# Nanobody substitutions at a site on a Streptomyces metallophosphoesterase

Target, a metallophosphoesterase (possibly a single domain) from an unclassified Streptomyces: MAGTRIHVVSDVHGNAKDLARAGEGADALVCLGDLVLFLDYRDHSRGIFPDLFGAEAATRVVELRTARRFEEARAFQRTLWAGIDREQALEAAVRRQYAELFAAFPTPTYATYGNVDVPRLWPEYARPSTP

Starting nanobody: QVQLVESGGGLVQPGGSLRLSCAASGSVSSFLVVGWYRQAPGEQRESVASMTQKGRIQYADSVKGRFTISRDNAKNTVALQMNSLKPEDTAVYYCHANLLADKELNEYWGQGTQVTVSS

This is the structural model for those sequences.
Amino acid sequence: MAGTRIHVVSDVHGNAKDLARAGEGADALVCLGDLVLFLDYRDHSRGIFPDLFGAEAATRVVELRTARRFEEARAFQRTLWAGIDREQALEAAVRRQYAELFAAFPTPTYATYGNVDVPRLWPEYARPSTP
Amino acid sequence: QVQLVESGGGLVQPGGSLRLSCAASGSVSSFLVVGWYRQAPGEQRESVASMTQKGRIQYADSVKGRFTISRDNAKNTVALQMNSLKPEDTAVYYCHANLLADKELNEYWGQGTQVTVSS
Repeated sequence: MAGTRIHVVSDVHGNAKDLARAGEGADALVCLGDLVLFLDYRDHSRGIFPDLFGAEAATRVVELRTARRFEEARAFQRTLWAGIDREQALEAAVRRQYAELFAAFPTPTYATYGNVDVPRLWPEYARPSTP
Repeated sequence: QVQLVESGGGLVQPGGSLRLSCAASGSVSSFLVVGWYRQAPGEQRESVASMTQKGRIQYADSVKGRFTISRDNAKNTVALQMNSLKPEDTAVYYCHANLLADKELNEYWGQGTQVTVSS
């Protein structure tokens, strides 16, 4: 009698490639959410912020924060966000991340949203095997 | 230094079209955010359309479906195509951009171009 293998992941943060690999060798994947990534300090091309403003802008924010120049980092971001509709841009960027991530889920995957996710968008992307 | 110069404003009848152009002395593909603002007499300046460095576009609700922002990297210009113009679109239109250069974020405004929609 063969046992059932279930892999559990969380804190995905936009990493569709790791998500696709997480199901290898298992009968199902359980995902505990936290799919959204805003800015990756190790790869400045990844996240919602560089998805909007590019990797150079993301690098500058990381540099300022790492140097503990927090007021300058906040002013930099405030200036950029003032030029666009923040809520609409964030929703569109989250939708782009969810489209990539949910398409990468192995079948079957059972998923729930976490603190950084946008629950009202979840039903549009969740498949029947990814609750 | 980057300079932004608008053109294409003028007088047009309701339902008409205009195309505004913003010529830049620097590369428009390097702007982190570029867009169009407008200010009608007695009102505050408001955002009309914007485009981020990665080409993410937004419009004010009042102009969605009628206005189109675009960027022409070869001509180094940003344009605003305005269709189905209404009297409420009457305003001075300003080109606006943010550029990151030498680790500093710089803000640039054009001089403004008048758009008047009237019978």

The site is largely helical. The target presents nonpolar side chains at Leu52, Phe53, Phe76 and Leu80, charged ones at Asp51, Glu56, Arg60 and Arg96, and a loop from Gly83 to Asp85. All three of the nanobody's binding loops (CDR1 to CDR3) reach this surface. Numbering is sequential along each chain and follows no antibody scheme.

All structures and binding effects are computed, and none is measured. Each design is built on and compared with the reference, the best design up to that point, initially the starting nanobody.

## 1. p.Val33Thr

The binder's Val33, in CDR1, rests against target Phe53 and Gly83. Predicted affinity is flagged as sharply down, and the substitution is dropped. No reliable bound structure emerges. Threonine has nearly the shape of valine, so the likely cost is placing a hydroxyl in a nonpolar contact.

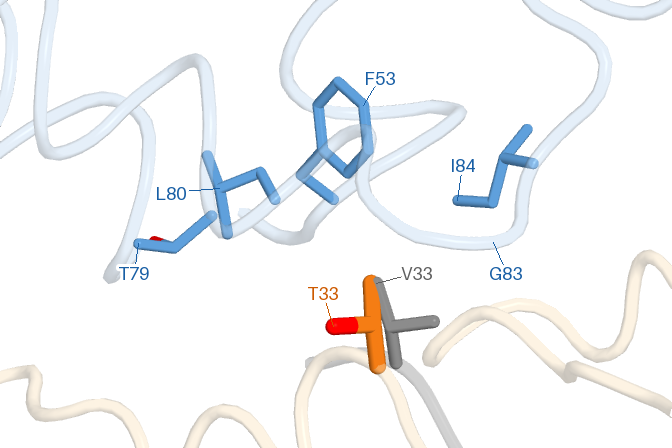
Binder p.Val33Thr near target Phe53 and Gly83, with the old side chain gray, the new one orange and target residues blue. Throughout, dashed lines are the polar contacts of just the one model drawn; the discussion ignores those that don't recur across predictions.

## 2. p.Lys54Ile

In CDR2, binder Lys54 lies against target Asp51, Leu52 and Gly54, and shares a backbone hydrogen bond with Leu52. Introducing isoleucine is predicted to lower binding, so lysine stays. The complex cannot be modelled with confidence. A β-branched residue may strain the backbone here, and it removes a positive charge near target Asp51.

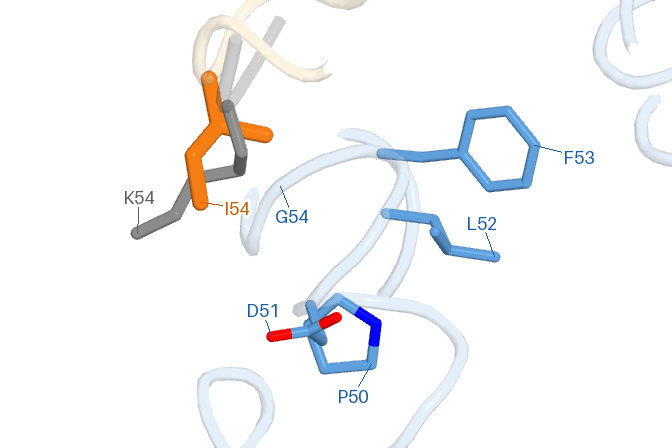
Binder p.Lys54Ile beside target Asp51, Leu52 and Gly54.

## 3. p.Asn98Leu/p.Lys103His

Both positions are in the binder's CDR3. Asn98 only grazes target Thr79 and Leu80, while Lys103 leans on target Arg60 and hydrogen-bonds to it through its own backbone. The pair pushes predicted binding far downward and is discarded. With no dependable structure and both changes made together, the loss cannot be assigned to either.

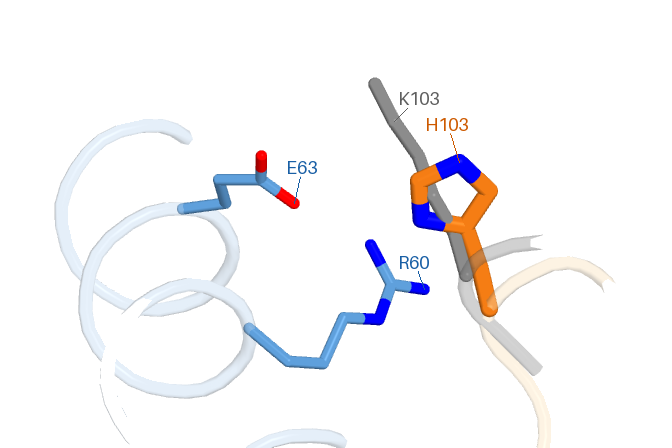
Binder p.Lys103His with target Arg60 and Glu63.

## 4. p.Gln53Arg

Binder Gln53, in CDR2, contacts target Phe53. The affinity prediction for arginine is down, and the reference stands. The binder's placement becomes uncertain, leaving no contacts to explain the loss. One possibility is that the broad guanidinium group fits poorly here.

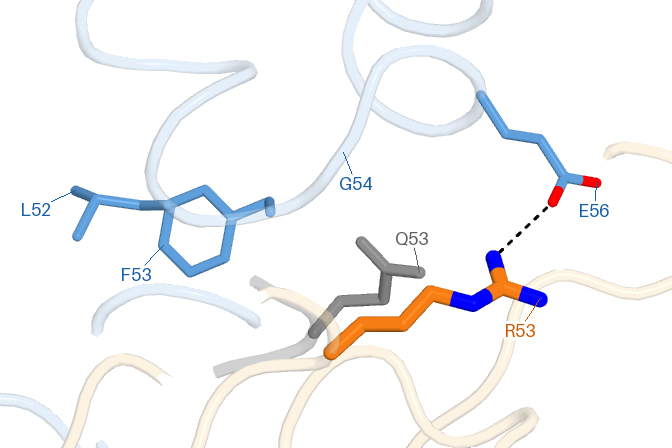
Binder p.Gln53Arg near target Phe53 and Glu56.

## 5. p.Ser50Thr/p.Asn98Lys

Binder Ser50, in CDR2, hydrogen-bonds to the backbone of target Gly83, and binder Asn98 sits at the margin of target Thr79 and Leu80. Introducing both substitutions is expected to leave binding about the same, and neither is kept. The nanobody docks differently: its Thr50 has no persistent contact, and its Lys98 bonds to the backbone of target Asp51. The tie therefore says little about either residue in the original orientation.

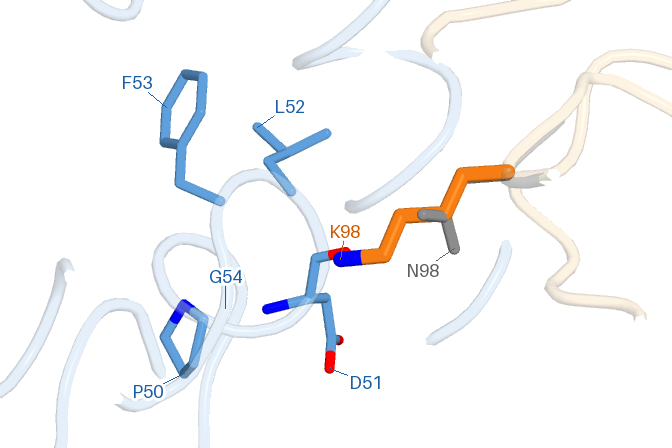
Binder p.Asn98Lys near target Asp51, with the old binder superimposed on the new pose.

## 6. p.Leu105Ile

Binder Leu105, in CDR3, covers target Phe76, Thr79 and Leu80. The substitution moves predicted binding downward and is not retained. Isoleucine touches target Arg60 and Phe76 but loses Thr79 and Leu80, and binder Lys54 loses its backbone bond. Since the two side chains are similarly hydrophobic, the position of the branch probably matters.

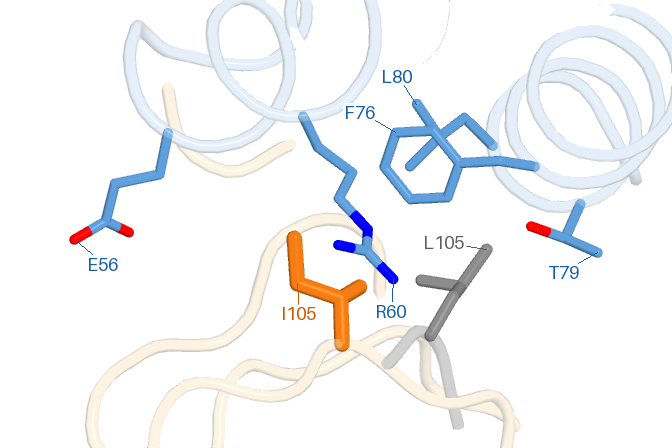
Binder p.Leu105Ile among target Arg60, Phe76, Thr79 and Leu80.

## 7. p.Leu32Phe

In CDR1, binder Leu32 sits on target Ala57 and Leu80. Predicted affinity is flat with phenylalanine, so leucine remains. The ring keeps both contacts and adds target Glu56 and Phe76. New hydrogen bonds form to target Glu56 and Thr79, but those from binder Ser50 and Lys54 disappear, and the gains and losses may cancel.

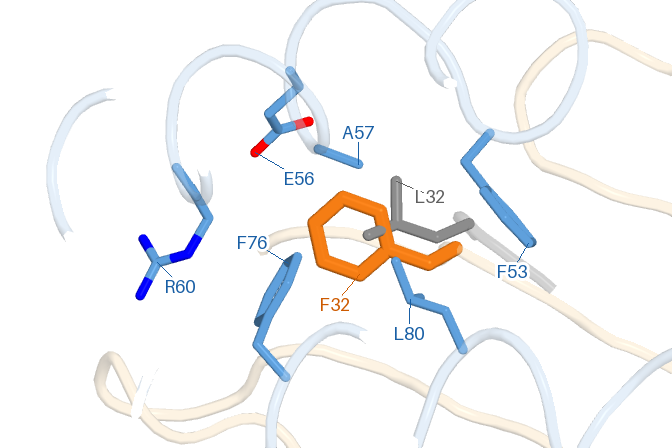
Binder p.Leu32Phe with target Glu56, Ala57, Phe76 and Leu80.

## 8. p.Thr52Val

Binder Thr52, in CDR2, hydrogen-bonds to the backbone of target Leu52 and nestles against Leu52, Phe53 and Ile84. Introducing valine is predicted to lower binding greatly, and threonine stays. No trustworthy complex is obtained. Valine preserves the shape but lacks the hydroxyl, which suggests that this hydrogen bond anchors CDR2.

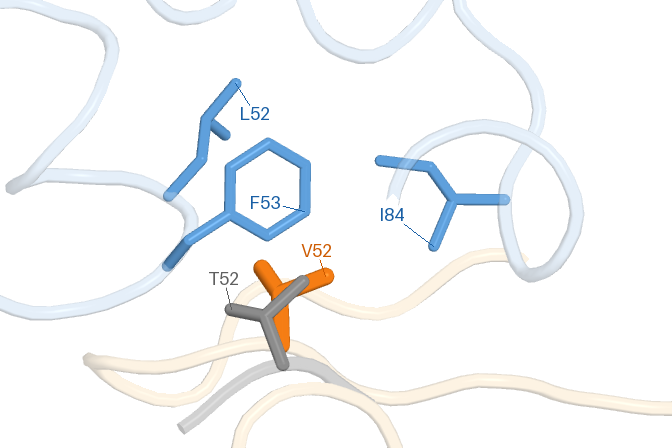
Binder p.Thr52Val against target Leu52, Phe53 and Ile84.

## 9. p.Arg56Gln

Binder Arg56, in CDR2, forms a salt bridge and a hydrogen bond with target Asp51. It also touches target Leu52 and Arg96, the latter a like charge. Glutamine shifts predicted binding very little and is not adopted. It retains only the Leu52 contact, while binder Lys103 gains a salt bridge to target Glu63. Relief from repulsion may offset the loss of Asp51.

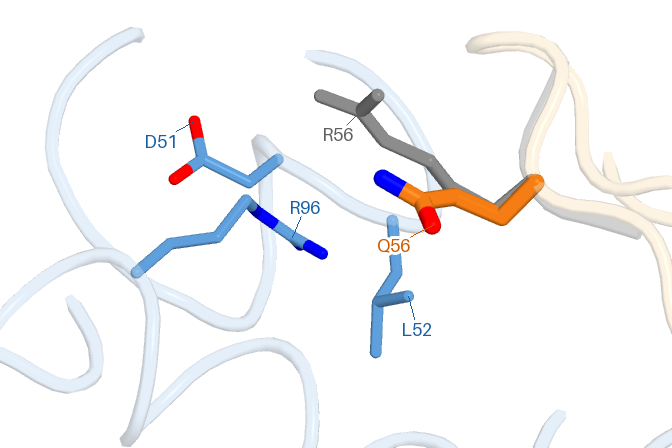
Binder p.Arg56Gln with target Asp51, Leu52 and Arg96.

## 10. p.Leu105Lys

This design replaces the binder leucine that spans target Phe76, Thr79 and Leu80 with a charged residue. Computed affinity is down, and the reference is unchanged. Lysine makes no lasting contact with the target, and CDR2 loses some of its hold on target Leu52 and Phe53. The mostly nonpolar patch probably offers little to an ammonium group.

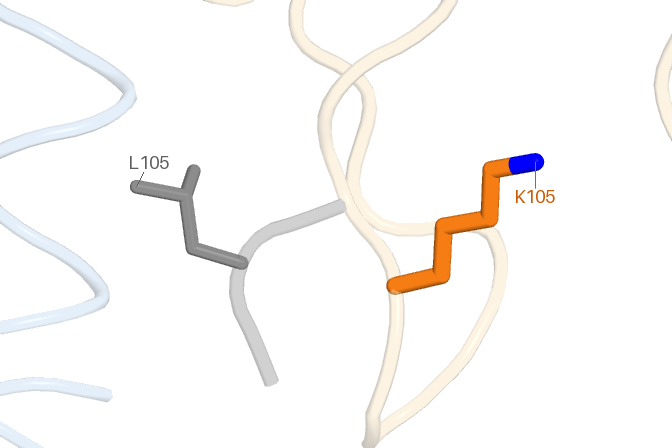
Binder p.Leu105Lys, with the old binder superimposed on the new pose and no target residue near enough to draw.

## 11. p.Gln53Lys

Binder Gln53, which touches target Phe53, is replaced by lysine. Introducing this substitution is predicted to raise binding, and the design becomes the reference. Lysine forms a salt bridge with target Glu56, and the binder's framework residues Tyr37 and Ser47 gain hydrogen bonds to the backbone of target Gly83. Because arginine lowered predicted binding, charge alone is an insufficient explanation, and lysine's slimmer tip may matter.

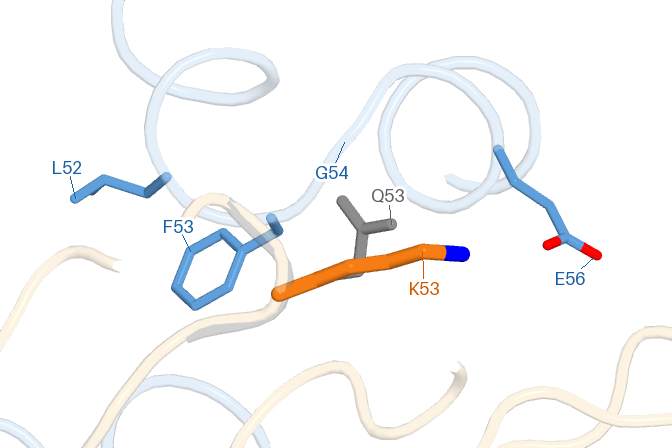
Binder p.Gln53Lys near target Phe53 and Glu56.

## 12. p.Leu105Ser

In the new reference, binder Leu105 still contacts target Phe76, Thr79 and Leu80. Serine pushes predicted binding downward and is set aside. It reaches only Phe76. As isoleucine and lysine also did, it leaves Thr79 and Leu80 untouched, which suggests that spanning the whole patch is what counts.

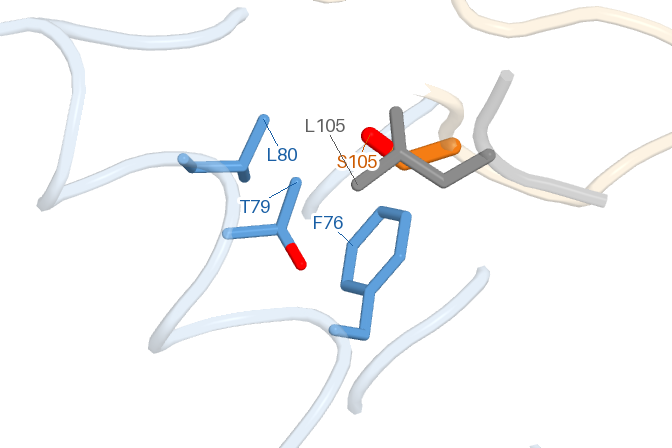
Binder p.Leu105Ser facing target Phe76, Thr79 and Leu80.

## 13. p.Ser30Arg/p.Gln58Thr

Binder Ser30, in CDR1, has no stable target contact, while binder Gln58, in CDR2, lies along target Ile84, Gln88 and Ala89. Predicted affinity is up, and both substitutions enter the reference. Arg30 also stays clear of the target. Thr58 touches target Ile84 and Asp85 and bonds to the Asp85 backbone, although the framework bonds to Gly83 lapse. A short polar side chain may suit this loop, but neither change is tested alone.

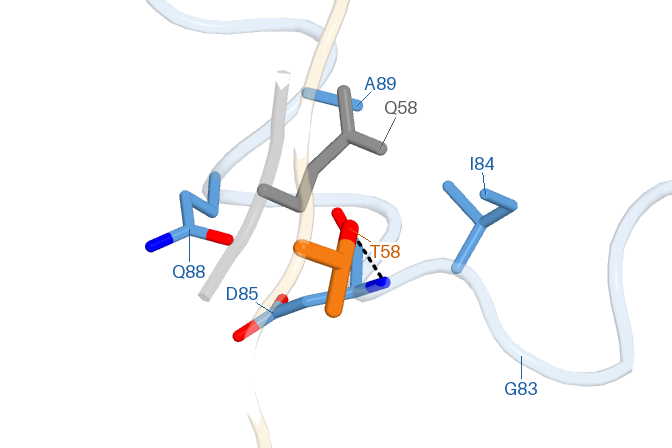
Binder p.Gln58Thr with target Ile84, Asp85, Gln88 and Ala89.

## 14. p.Asn106Ser

Binder Asn106, in CDR3, makes no consistent contact with the target. Introducing serine is expected to raise binding, and this design is the new reference. Serine makes no steady contact either. The framework bonds to target Gly83 return, while the backbone bond of binder Lys54 is lost. The contacts do not clearly explain the gain, which may be an indirect effect on loop shape.

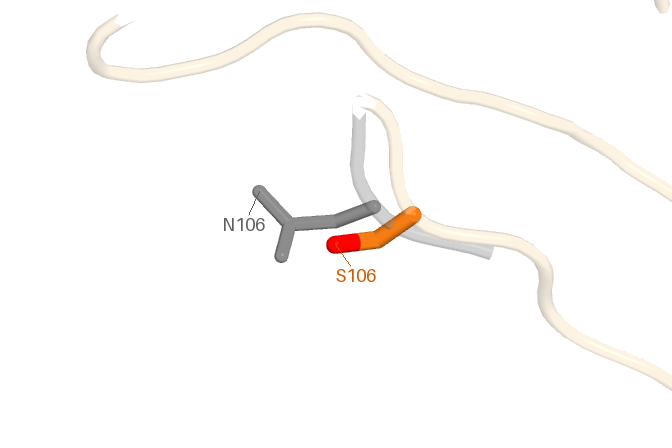
Binder p.Asn106Ser, with no target residue near enough to draw.

## 15. p.Arg56His

Binder Arg56 still pairs with target Asp51 and touches target Leu52 and Arg96. Histidine moves predicted binding in neither direction and is not carried forward. It rests on target Leu52 and Ala89 and hydrogen-bonds to Gln88, while the framework bonds to Gly83 are lost. Again, the Asp51 salt bridge appears dispensable.

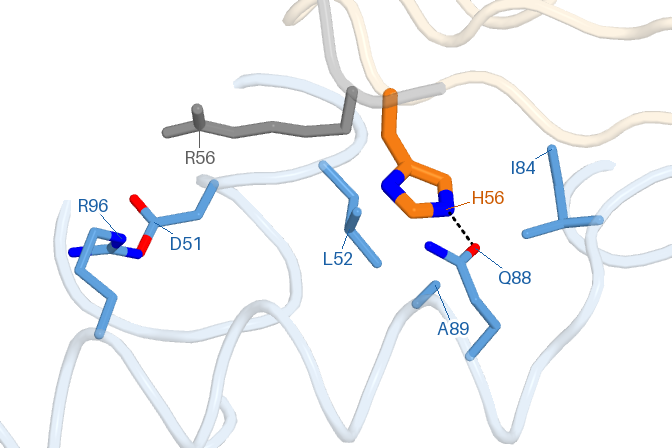
Binder p.Arg56His with target Asp51, Leu52, Gln88, Ala89 and Arg96.

## 16. p.Arg56Val

The same binder arginine, set between target Asp51 and Arg96 and touching Leu52, is changed to valine. The affinity prediction is up, and the design takes over as the reference. Valine contacts target Leu52 and Ala89, and binder Lys54 recovers its backbone bond. Glutamine and histidine also remove the like-charge pairing without a gain, so a compact nonpolar side chain is the likelier advantage.

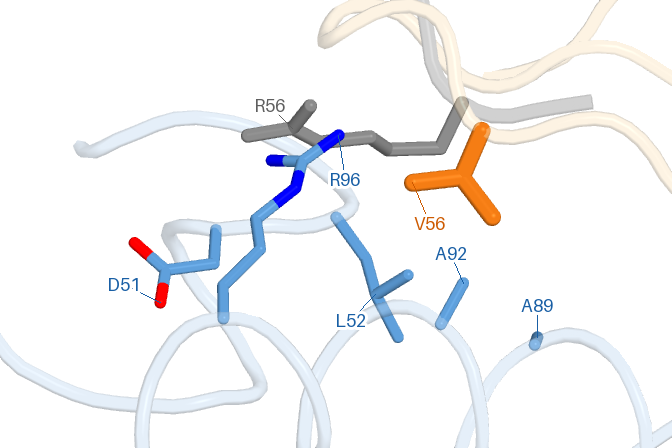
Binder p.Arg56Val with target Asp51, Leu52, Ala89 and Arg96.

## 17. p.Lys53Gln

Binder Lys53, which at this stage rests on target Phe53 without a salt bridge, reverts to glutamine. The reversion is predicted to leave binding essentially intact, and lysine is kept. Glutamine only brushes target Leu52, Phe53 and Gly54, but binder Arg30 now pairs with target Glu56. That interaction may compensate, so the value of lysine seems to depend on its neighbours.

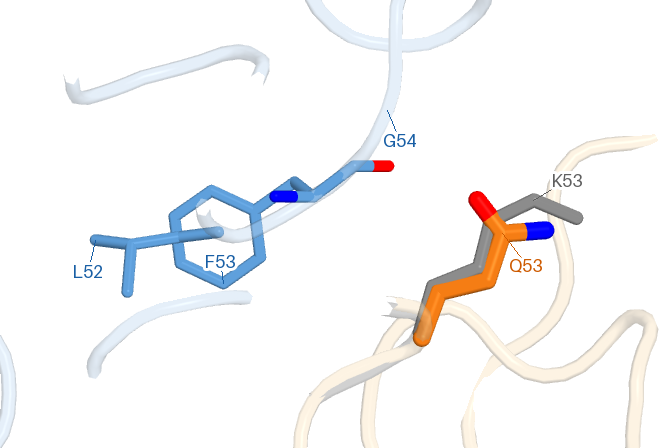
Binder p.Lys53Gln near target Leu52, Phe53 and Gly54.

## Final design and requirements of the site

Design 16 is the best overall, carrying p.Ser30Arg/p.Gln53Lys/p.Arg56Val/p.Gln58Thr/p.Asn106Ser. Its interface is modelled with confidence, and its predicted binding is far better than that of the starting nanobody.

Final sequence: QVQLVESGGGLVQPGGSLRLSCAASGSVSRFLVVGWYRQAPGEQRESVASMTKKGVITYADSVKGRFTISRDNAKNTVALQMNSLKPEDTAVYYCHANLLADKELSEYWGQGTQVTVSS

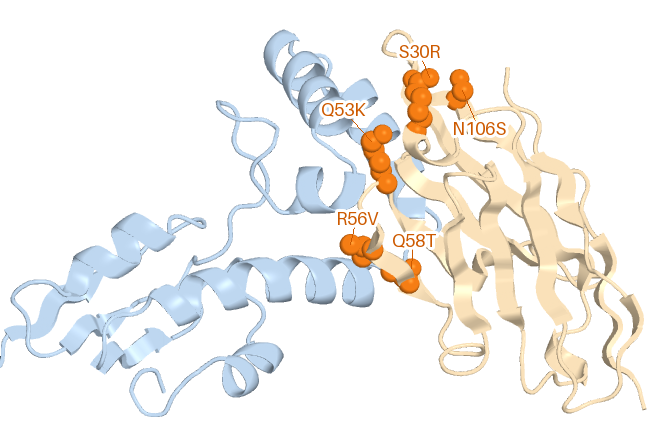
The whole final complex, with the target pale blue, the binder pale orange and side chains that differ from the start as orange spheres.

The predictions favor a binder that covers two nonpolar patches and hydrogen-bonds to the target's backbone. Around target Leu52 and Phe53, they favor nonpolar valine at binder position 33, threonine's hydroxyl at 52, lysine at 54 and compact valine at 56. Over target Phe76, Thr79 and Leu80, they favor leucine at binder position 105, with binder Leu32 and Leu100 alongside. Binder Tyr37, Ser47 and Thr58 bond to the backbone of the target's Gly83 to Asp85 loop, though their individual contributions are not isolated.

Salt bridges appear secondary. The one to target Asp51 can be given up, and binder position 53, near target Glu56, accepts lysine or, in the final background, glutamine. Binder Ser106 is favored for reasons that remain unclear.

The predictions argue against a hydroxyl at binder position 33, loss of the hydroxyl at 52, arginine at 53, isoleucine at 54, the Leu98 and His103 combination, and isoleucine, lysine or serine at 105. At this site, even substitutions that preserve size can carry a large predicted cost when they change polarity.